# Designing a minibinder against an Actinomycetes transcriptional regulator

The binder covers a surface of loops and short helical stretches, where aromatic rings, prolines and exposed backbone lie among charged side chains. This surface belongs to a transcriptional regulator from Actinomycetes, possibly one domain of it.

Target: MAGKLLYRDIVPYETPSSLSALHGPASGVLELPITVHWGPSRRFDLSDTGQRRMAYRALVREGTPEVQEALLNETLLRAEWAELILPERCRALWEERFPELAA

Starting binder, a helical design of 83 residues: HHHNYNFTEEEVRRLFIILLRTMELIIEELKYKSKEYIREEVKEMKHKYEVLMVYLIKYGLYDQAALTKKEYEEFIKEVEENQ

In silico complex, binder last:
């Protein structure tokens, strides 16, 4: 229906300054701020595929550029990107900024 | 999960944005996840919505509270239409 616009449709997502700025850990346990992941557990074991993907999609969706750069690892993000379930608006923004993720 | 929250106004303003983004994620997940998975996500969303509304009112963020309510109501309609 034309004309209906919900506020959430225009709330912006954020991206890092560059993929090469992503210097987060490649292994071990990540702890996410509550302002990135509002849930019962904020600790994620990067060796577990499900936990890694949950942490990564939360950081992509909700992280500030500073948090994304500190906690995401470039190699892991490139490897996992296709498997992250993301809102279409979020995925489109990141792929526009970083076309190499769409390859 | 019942966590004893003591959010600051700055945190509440951020969580308002996060709640909206979470609704958008759940709508995307309708394409991929089972009805049982979505039901659990919606249950968690309802809890977070109720908590956030309390804090938005507490801090006098009435425009955000009205937006959150409208967005939540539309979110529930969207989920129900796709279940």
């Amino acid at each position: 229906m034309a004309g209906k616009l919900l506020y959430r449709d225009i709330v912006p997502y954020e991206t890092p300054s560059s993929l090469s700025a992503l210097h987060g850990p490649a292994s071990g346990v990540l702890e996410l701020p509550i302002t990135v992941h509002w849930g019962p557990s904020r600790r994620f074991d990067l060796s577990d595929t499900g936990q890694r993907r949950m942490a990564y999609r939360a950081l992509v969706r909700e992280g500030t550029p500073e948090v994304q750069e500190a906690l995401l690892n470039e190699t892991l993000l490139r490897a996992e990107w296709a498997e992250l379930i993301l809102p279409e608006r979020c995925r489109a923004l990141w792929e526009e900024r970083f076309p190499e993720l769409a390859a | 999960h019942h966590h004893n929250y003591n959010f600051t106004e700055e945190e509440v303003r951020r969580l308002f944005i996060i709640l909206l983004r979470t609704m958008e994620l759940i709508i995307e997940e309708l394409k991929y996840k089972s009805k049982e998975y979505i039901r659990e996500e919606v249950k968690e969303m309802k809890h977070k919505y109720e908590v956030l509304m309390v804090y938005l009112i507490k801090y006098g963020l009435y425009d955000q509270a009205a937006l959150t309510k409208k967005e939540y109501e539309e979110f529930i309609k969207e989920v129900e239409e796709n279940q």

Every structure and outcome here is computed rather than measured, with each mutation's effect inferred from the predicted interface. Each step mutates the current lead, meaning the best design so far.

## Step 1

What does I18H/R21V/K48M do to the starting binder?

Prediction: The modelled interface deteriorates, and the mutations are dropped. Originally, binder Ile18 rests against target Thr35 and Glu62, binder Arg21 forms a salt bridge with that glutamate, and binder Lys48 hydrogen-bonds to the backbone of target Trp38. The variant cannot be placed reliably, and no single mutation can be blamed.

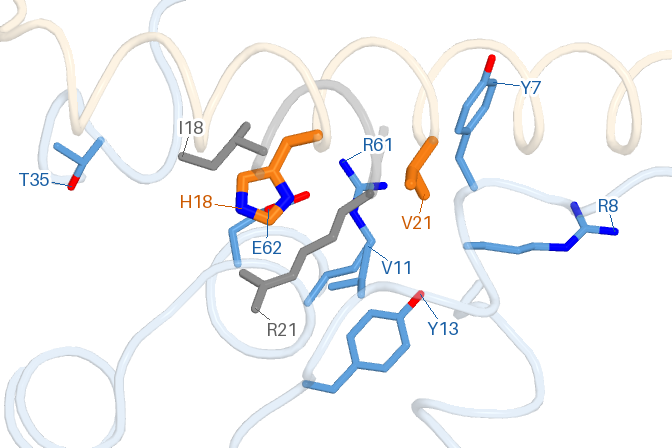
R21V and I18H near target Tyr13, Thr35 and Glu62, with old side chains gray, new ones orange and target residues blue. These views use one predicted model apiece and draw its polar contacts as dashes; the discussion ignores those that don't recur across predictions.

## Step 2

How does the binder fare with three new leucines, E29L/K33L/K48L?

Prediction: The modelled interface holds level, so the starting design stays. Binder position 29 trades a salt bridge with target Arg57 for packing against target Ile85, while loop position 33 makes no lasting contact. Binder Leu48 still touches target Trp38 but cannot bond to its backbone. New contacts from binder Glu44 and His47 to that tryptophan may compensate.

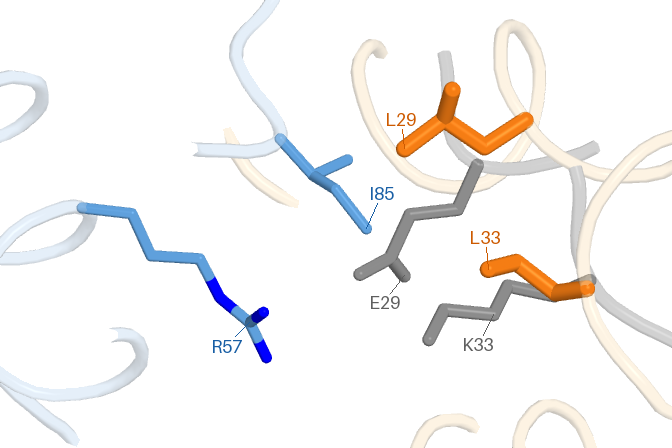
E29L and K33L beside target Arg57 and Ile85.

## Step 3

What follows from K31E, a charge reversal in helix 1?

Prediction: The modelled interface deteriorates, and Lys31 stays. This binder lysine has no stable target partner and the variant's placement is uncertain, so contacts do not explain the result.

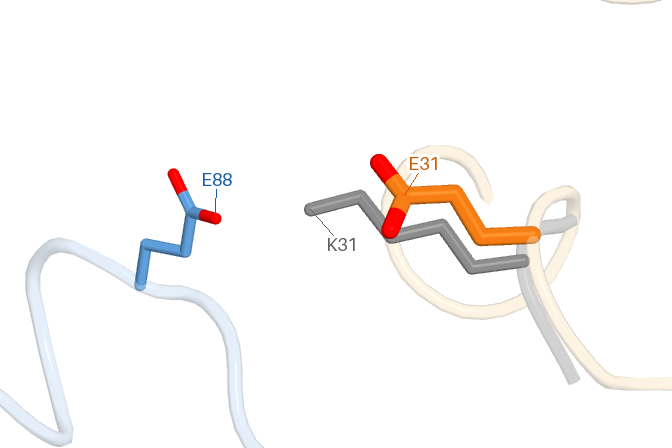
K31E laid onto the earlier design's pose, with target Glu88.

## Step 4

What happens when L25F puts a ring on helix 1?

Prediction: The modelled interface improves greatly, making this the current lead. Binder Leu25 touches target Arg61, Ile85 and Pro87, whereas the phenylalanine meets target Arg61, Leu86 and Pro87. Its broad ring probably covers this largely nonpolar patch better. Binder Glu28 also gains a hydrogen bond to the backbone of target Glu88, although binder Glu29 loses its salt bridge.

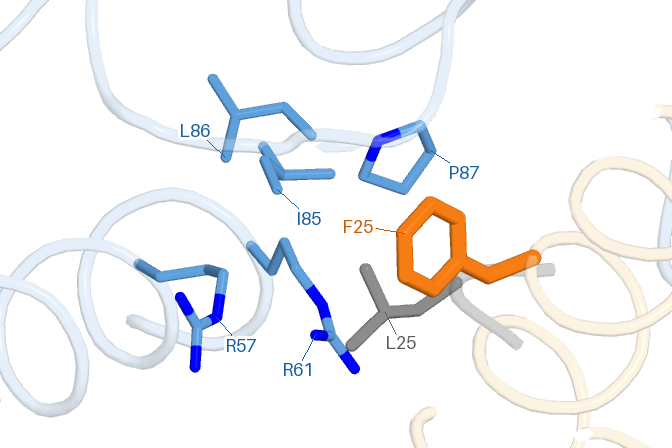
L25F with target Arg61, Ile85, Leu86 and Pro87.

## Step 5

How does L15F/M23V/F25V affect the current lead?

Prediction: The modelled interface deteriorates sharply, and the set is discarded. Binder Phe15 reaches target Ile34 and Thr35 as well as Trp38, and binder Val23 meets target Arg8. Binder Val25, however, loses target Leu86. Shrinking that side chain is a plausible cause, though it is not tested alone.

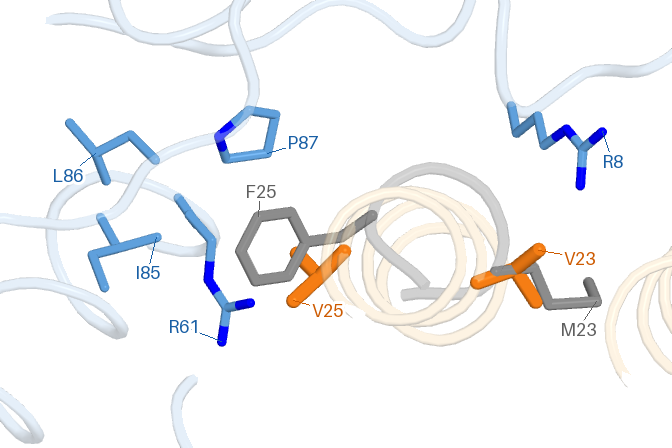
F25V and M23V with target Arg8, Arg61, Leu86 and Pro87.

## Step 6

What does K48M, in helix 2, do alone?

Prediction: There is a large deterioration in the modelled interface, so binder Lys48 remains. Methionine still lies against target Trp38 but has no amine to bond with its backbone. That loss may matter, yet it cannot be the whole explanation, since leucine also gives up the bond in step 2 with no net cost.

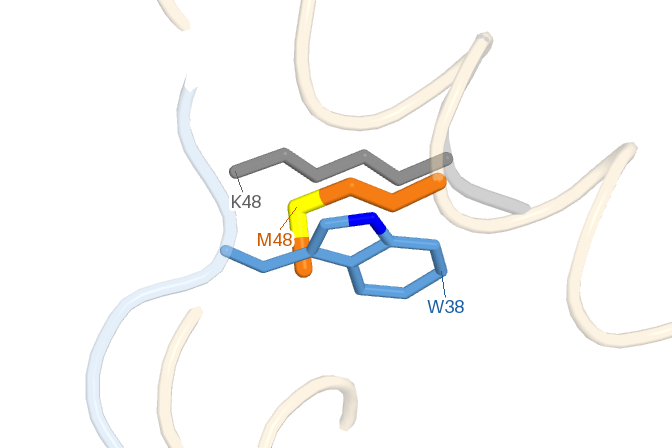
K48M next to target Trp38.

## Step 7

What comes of Y5A/F25H/V51L?

Prediction: The modelled interface deteriorates markedly, and none is kept. Binder loop position 5 lets go of target Ile34, binder Leu51 only grazes target Trp38, and the more polar binder His25 loses target Leu86. Nonpolar packing thins at all three sites, so the cost may be shared.

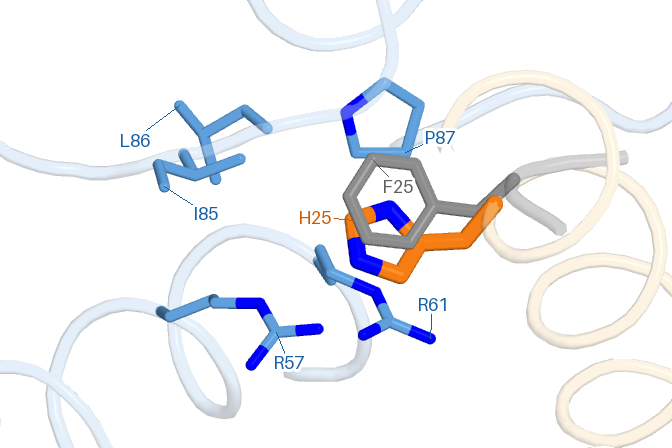
F25H with target Arg61, Leu86 and Pro87.

## Step 8

How do the aromatic mutations I17F/E24Y/E28Y play out?

Prediction: The modelled interface deteriorates severely, leaving the current lead in place. In that lead, binder Glu24 bonds with target Tyr13 and Arg89, binder Glu28 bonds with the backbone of target Glu88, and binder Ile17 skims target Val11. Bulky rings could disrupt this polar arrangement, but the variant has no dependable pose to show it.

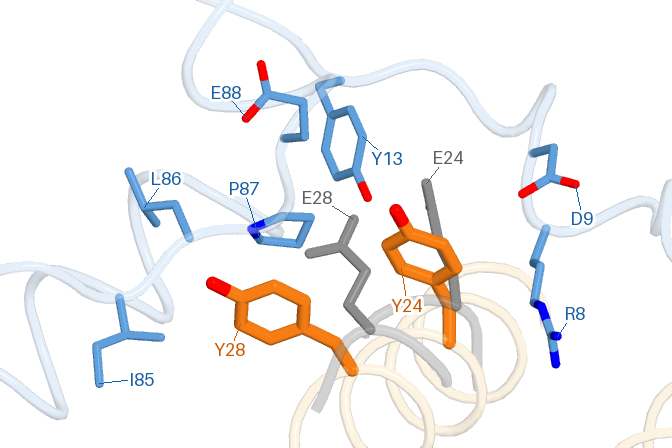
E28Y and E24Y near target Tyr13, Pro87 and Glu88.

## Step 9

What is the effect of E71R in helix 3?

Prediction: The modelled interface deteriorates strongly, so binder Glu71 is retained. The glutamate lies along target Leu6, Tyr7 and Arg8, making backbone hydrogen bonds and a salt bridge. Arginine keeps only the packing with target Tyr7, and binder Glu78 also loses its bridge to target Arg8. A positive charge probably suits this basic segment poorly.

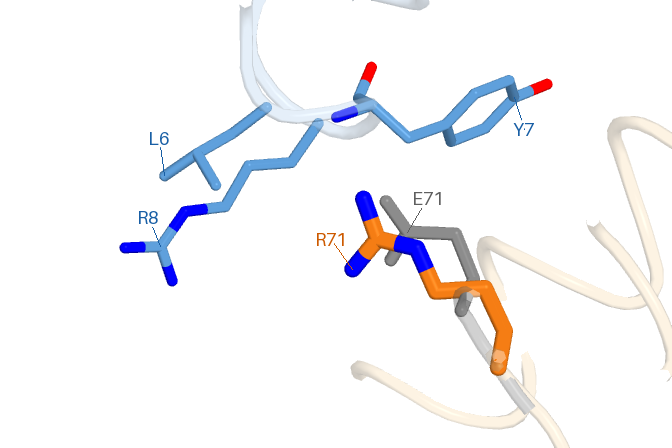
E71R alongside target Leu6, Tyr7 and Arg8.

## Step 10

What does E11I change, early in helix 1?

Prediction: The modelled interface is about the same, and the mutation is not adopted. Binder Glu11 touches target Ile34 and Thr35, while isoleucine keeps only the threonine. The glutamate has no salt bridge to lose, which may explain the tolerance.

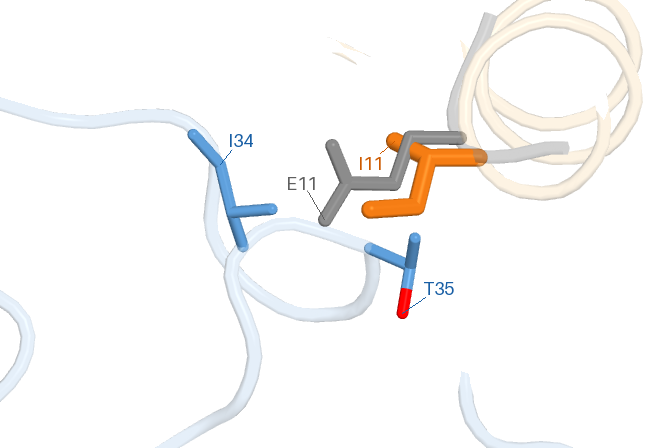
E11I with target Ile34 and Thr35.

## Step 11

How does the design respond to I18F, midway along helix 1?

Prediction: The modelled interface improves, and this variant becomes the current lead. Binder Ile18 contacts target Thr35 and Glu62; phenylalanine keeps the glutamate and exchanges the threonine for target Val36 and Trp38. A longer nonpolar reach seems to suit this loop. Binder Arg21 also gains a salt bridge with target Glu14.

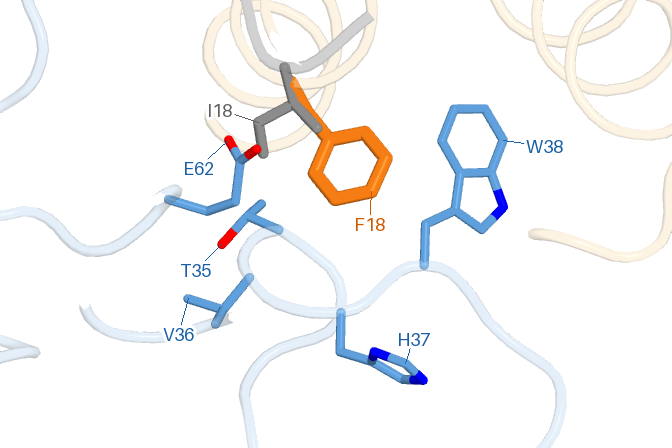
I18F with target Thr35, Val36, Trp38 and Glu62.

## Step 12

What results from V12A in helix 1?

Prediction: The modelled interface is essentially unchanged, and binder Val12 stays. Neither side chain makes sustained contact with the target, which fits the outcome.

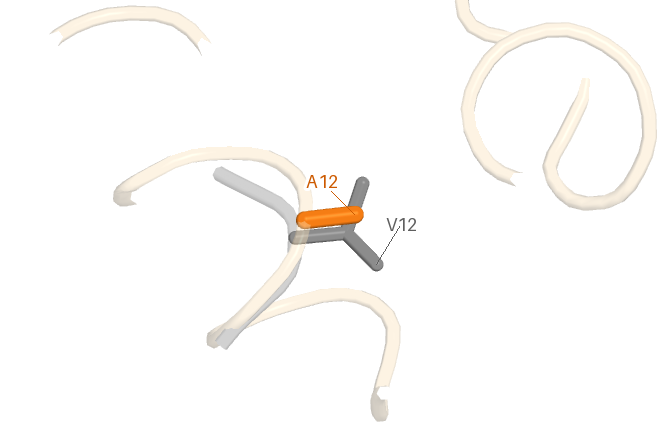
V12A, with no target residue close enough to draw.

## Step 13

What happens when E28M removes a charge from helix 1?

Prediction: The modelled interface deteriorates, so binder Glu28 is kept. Methionine lies against target Leu86 and Pro87 but gives up the hydrogen bond to the backbone of target Glu88. That bond appears to be worth more than the new packing, even though it brings two glutamates close together.

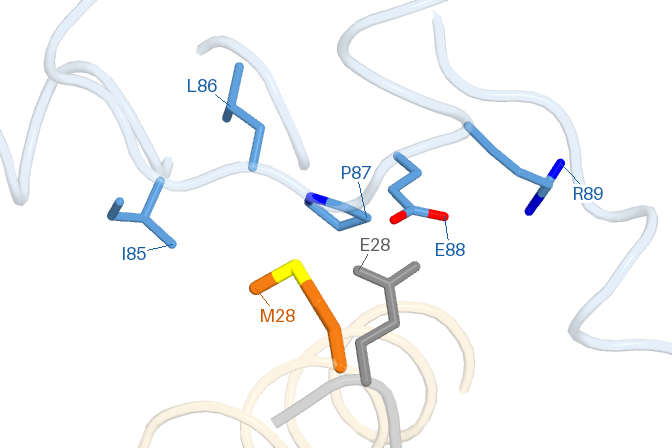
E28M with target Leu86, Pro87 and Glu88.

## Step 14

Where does I17P/F18Y/E24L take the design?

Prediction: The modelled interface deteriorates greatly, and the set is dropped. Binder Tyr18 fits along the target loop from Thr35 to Trp38 and bonds to its backbone. However, binder Leu24 loses the polar links to target Tyr13 and Arg89, and binder Pro17 hardly reaches target Val11. Proline may also distort helix 1, but these effects cannot be separated.

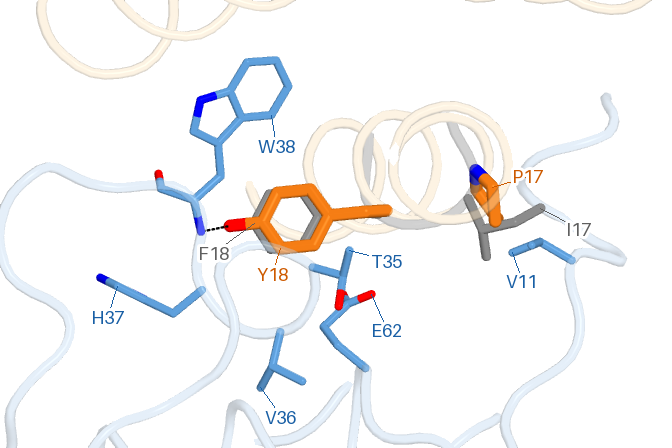
F18Y and I17P with target Val11, Thr35, Trp38 and Glu62.

## Step 15

What does F18K/E24D/F25Y produce?

Prediction: The modelled interface deteriorates steeply, and the current lead stands. The binder shifts position, with its Lys18 bonding to the backbone of target Pro12 and Glu62 and its shorter Asp24 finding no stable partner. Binder Tyr25 leaves the target's Ile85 to Pro87 patch for target Pro12, Tyr13 and Arg89. Changing three contact points together probably unseats the original arrangement.

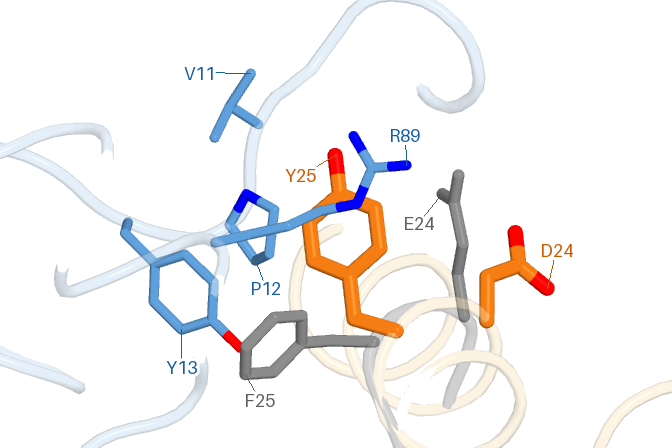
F25Y and E24D with target Pro12, Tyr13 and Arg89, the old binder laid onto the new pose.

## Step 16

How does F18N/K48G/E78Q, spread over three helices, compare?

Prediction: The modelled interface deteriorates, and nothing carries forward. Binder Asn18 bonds to the backbone of target Thr35 but loses target Val36 and Trp38. Binder Gly48 scarcely meets that tryptophan, and neutral binder Gln78 forfeits the salt bridge with target Arg8. Any of these losses could contribute.

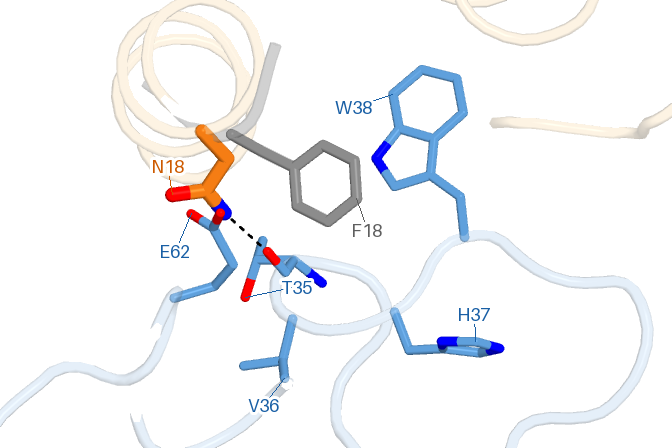
F18N with target Thr35, Val36, Trp38 and Glu62.

## Step 17

What do the nonpolar exchanges I17L/F18M/M45L bring?

Prediction: The modelled interface improves, and all three enter the current lead. Binder Met18 keeps the ring's partners and adds target Thr35 and His37, perhaps because a flexible chain follows the loop more closely. Binder Leu17 still touches target Val11, and binder position 45 remains without a regular target contact. The gain belongs to the set as a whole.

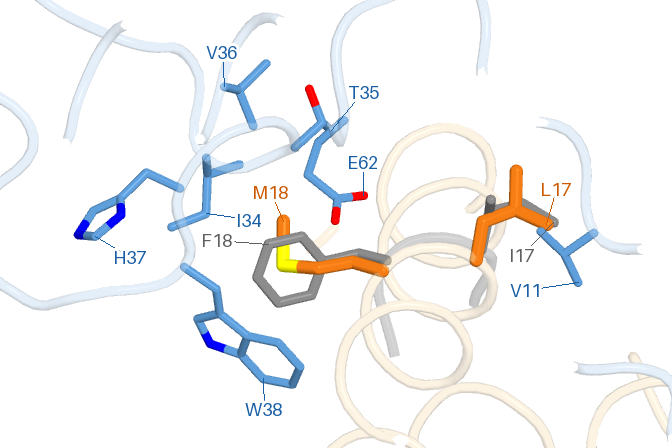
F18M and I17L with target Val11, Thr35, His37 and Trp38.

## Step 18

What does V51M do in helix 2?

Prediction: The modelled interface stays much as it is, and binder Val51 remains. Both side chains rest against target Trp38, so extra length seems to add little.

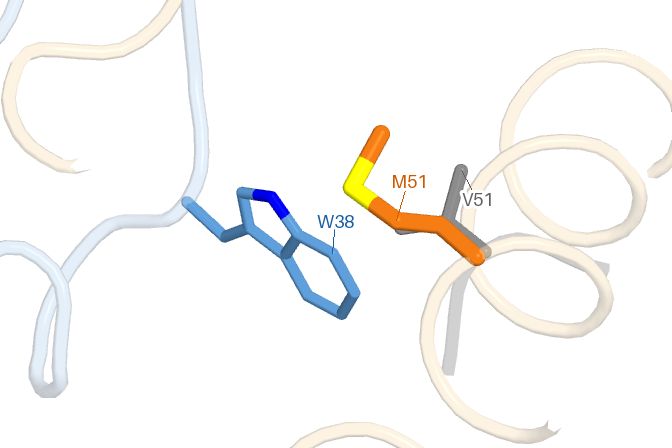
V51M beside target Trp38.

## Step 19

How does K70Y, in helix 3, turn out?

Prediction: The modelled interface shows no clear change, and the mutation is left out. Binder Lys70 only brushes target Leu6 and tyrosine finds no lasting partner, suggesting a peripheral position.

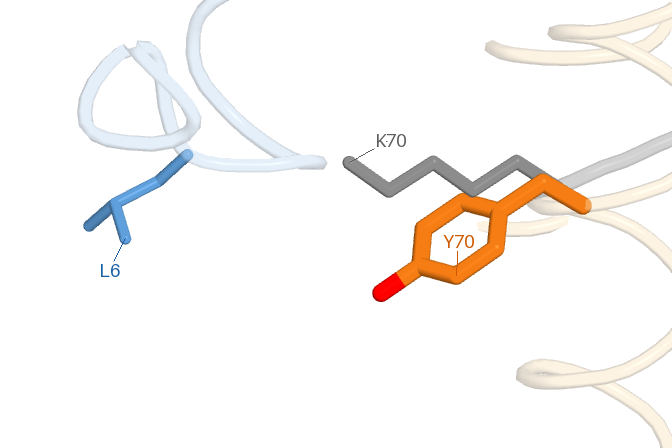
K70Y near target Leu6.

## Which design comes out best?

The lead from step 17 is the best overall. It carries I17L/I18M/L25F/M45L relative to the start, and its modelled interface is greatly improved and confidently predicted.

Final binder: HHHNYNFTEEEVRRLFLMLLRTMEFIIEELKYKSKEYIREEVKELKHKYEVLMVYLIKYGLYDQAALTKKEYEEFIKEVEENQ

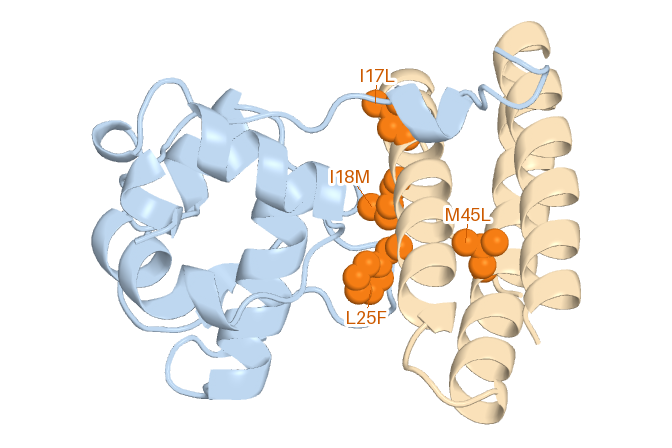
The whole final complex, with the target pale blue, the binder pale orange and side chains that differ from the start as orange spheres.

## What does this target want from a binder?

The predictions favor two sizeable nonpolar side chains on helix 1. Phenylalanine at binder position 25 covers target Ile85, Leu86 and Pro87 and gives the largest gain from one mutation. At binder position 18, phenylalanine or methionine reaches the loop around target Trp38, though methionine is tested only alongside other mutations. Binder Phe7, Leu15 and Val51 also surround that tryptophan.

Around this packing, the predictions favor keeping the polar contacts. Binder Arg14 and Arg21 pair with target Glu14 and Glu62, and binder Glu24 engages target Tyr13 and Arg89. Binder Glu28 and Lys48 bond to target backbone, and methionine alone at either position does worse. On helix 3, binder Glu71, Glu74 and Glu78 complement target Lys4 and Arg8.

The predictions disfavor reversing the charge at binder position 71 or, for unclear reasons, 31. They also disfavor the tested combinations that replace binder Phe25 or Glu24, put a polar residue at position 18, or introduce proline into helix 1. The single mutations tried at binder positions 11, 12, 51 and 70 make little predicted difference.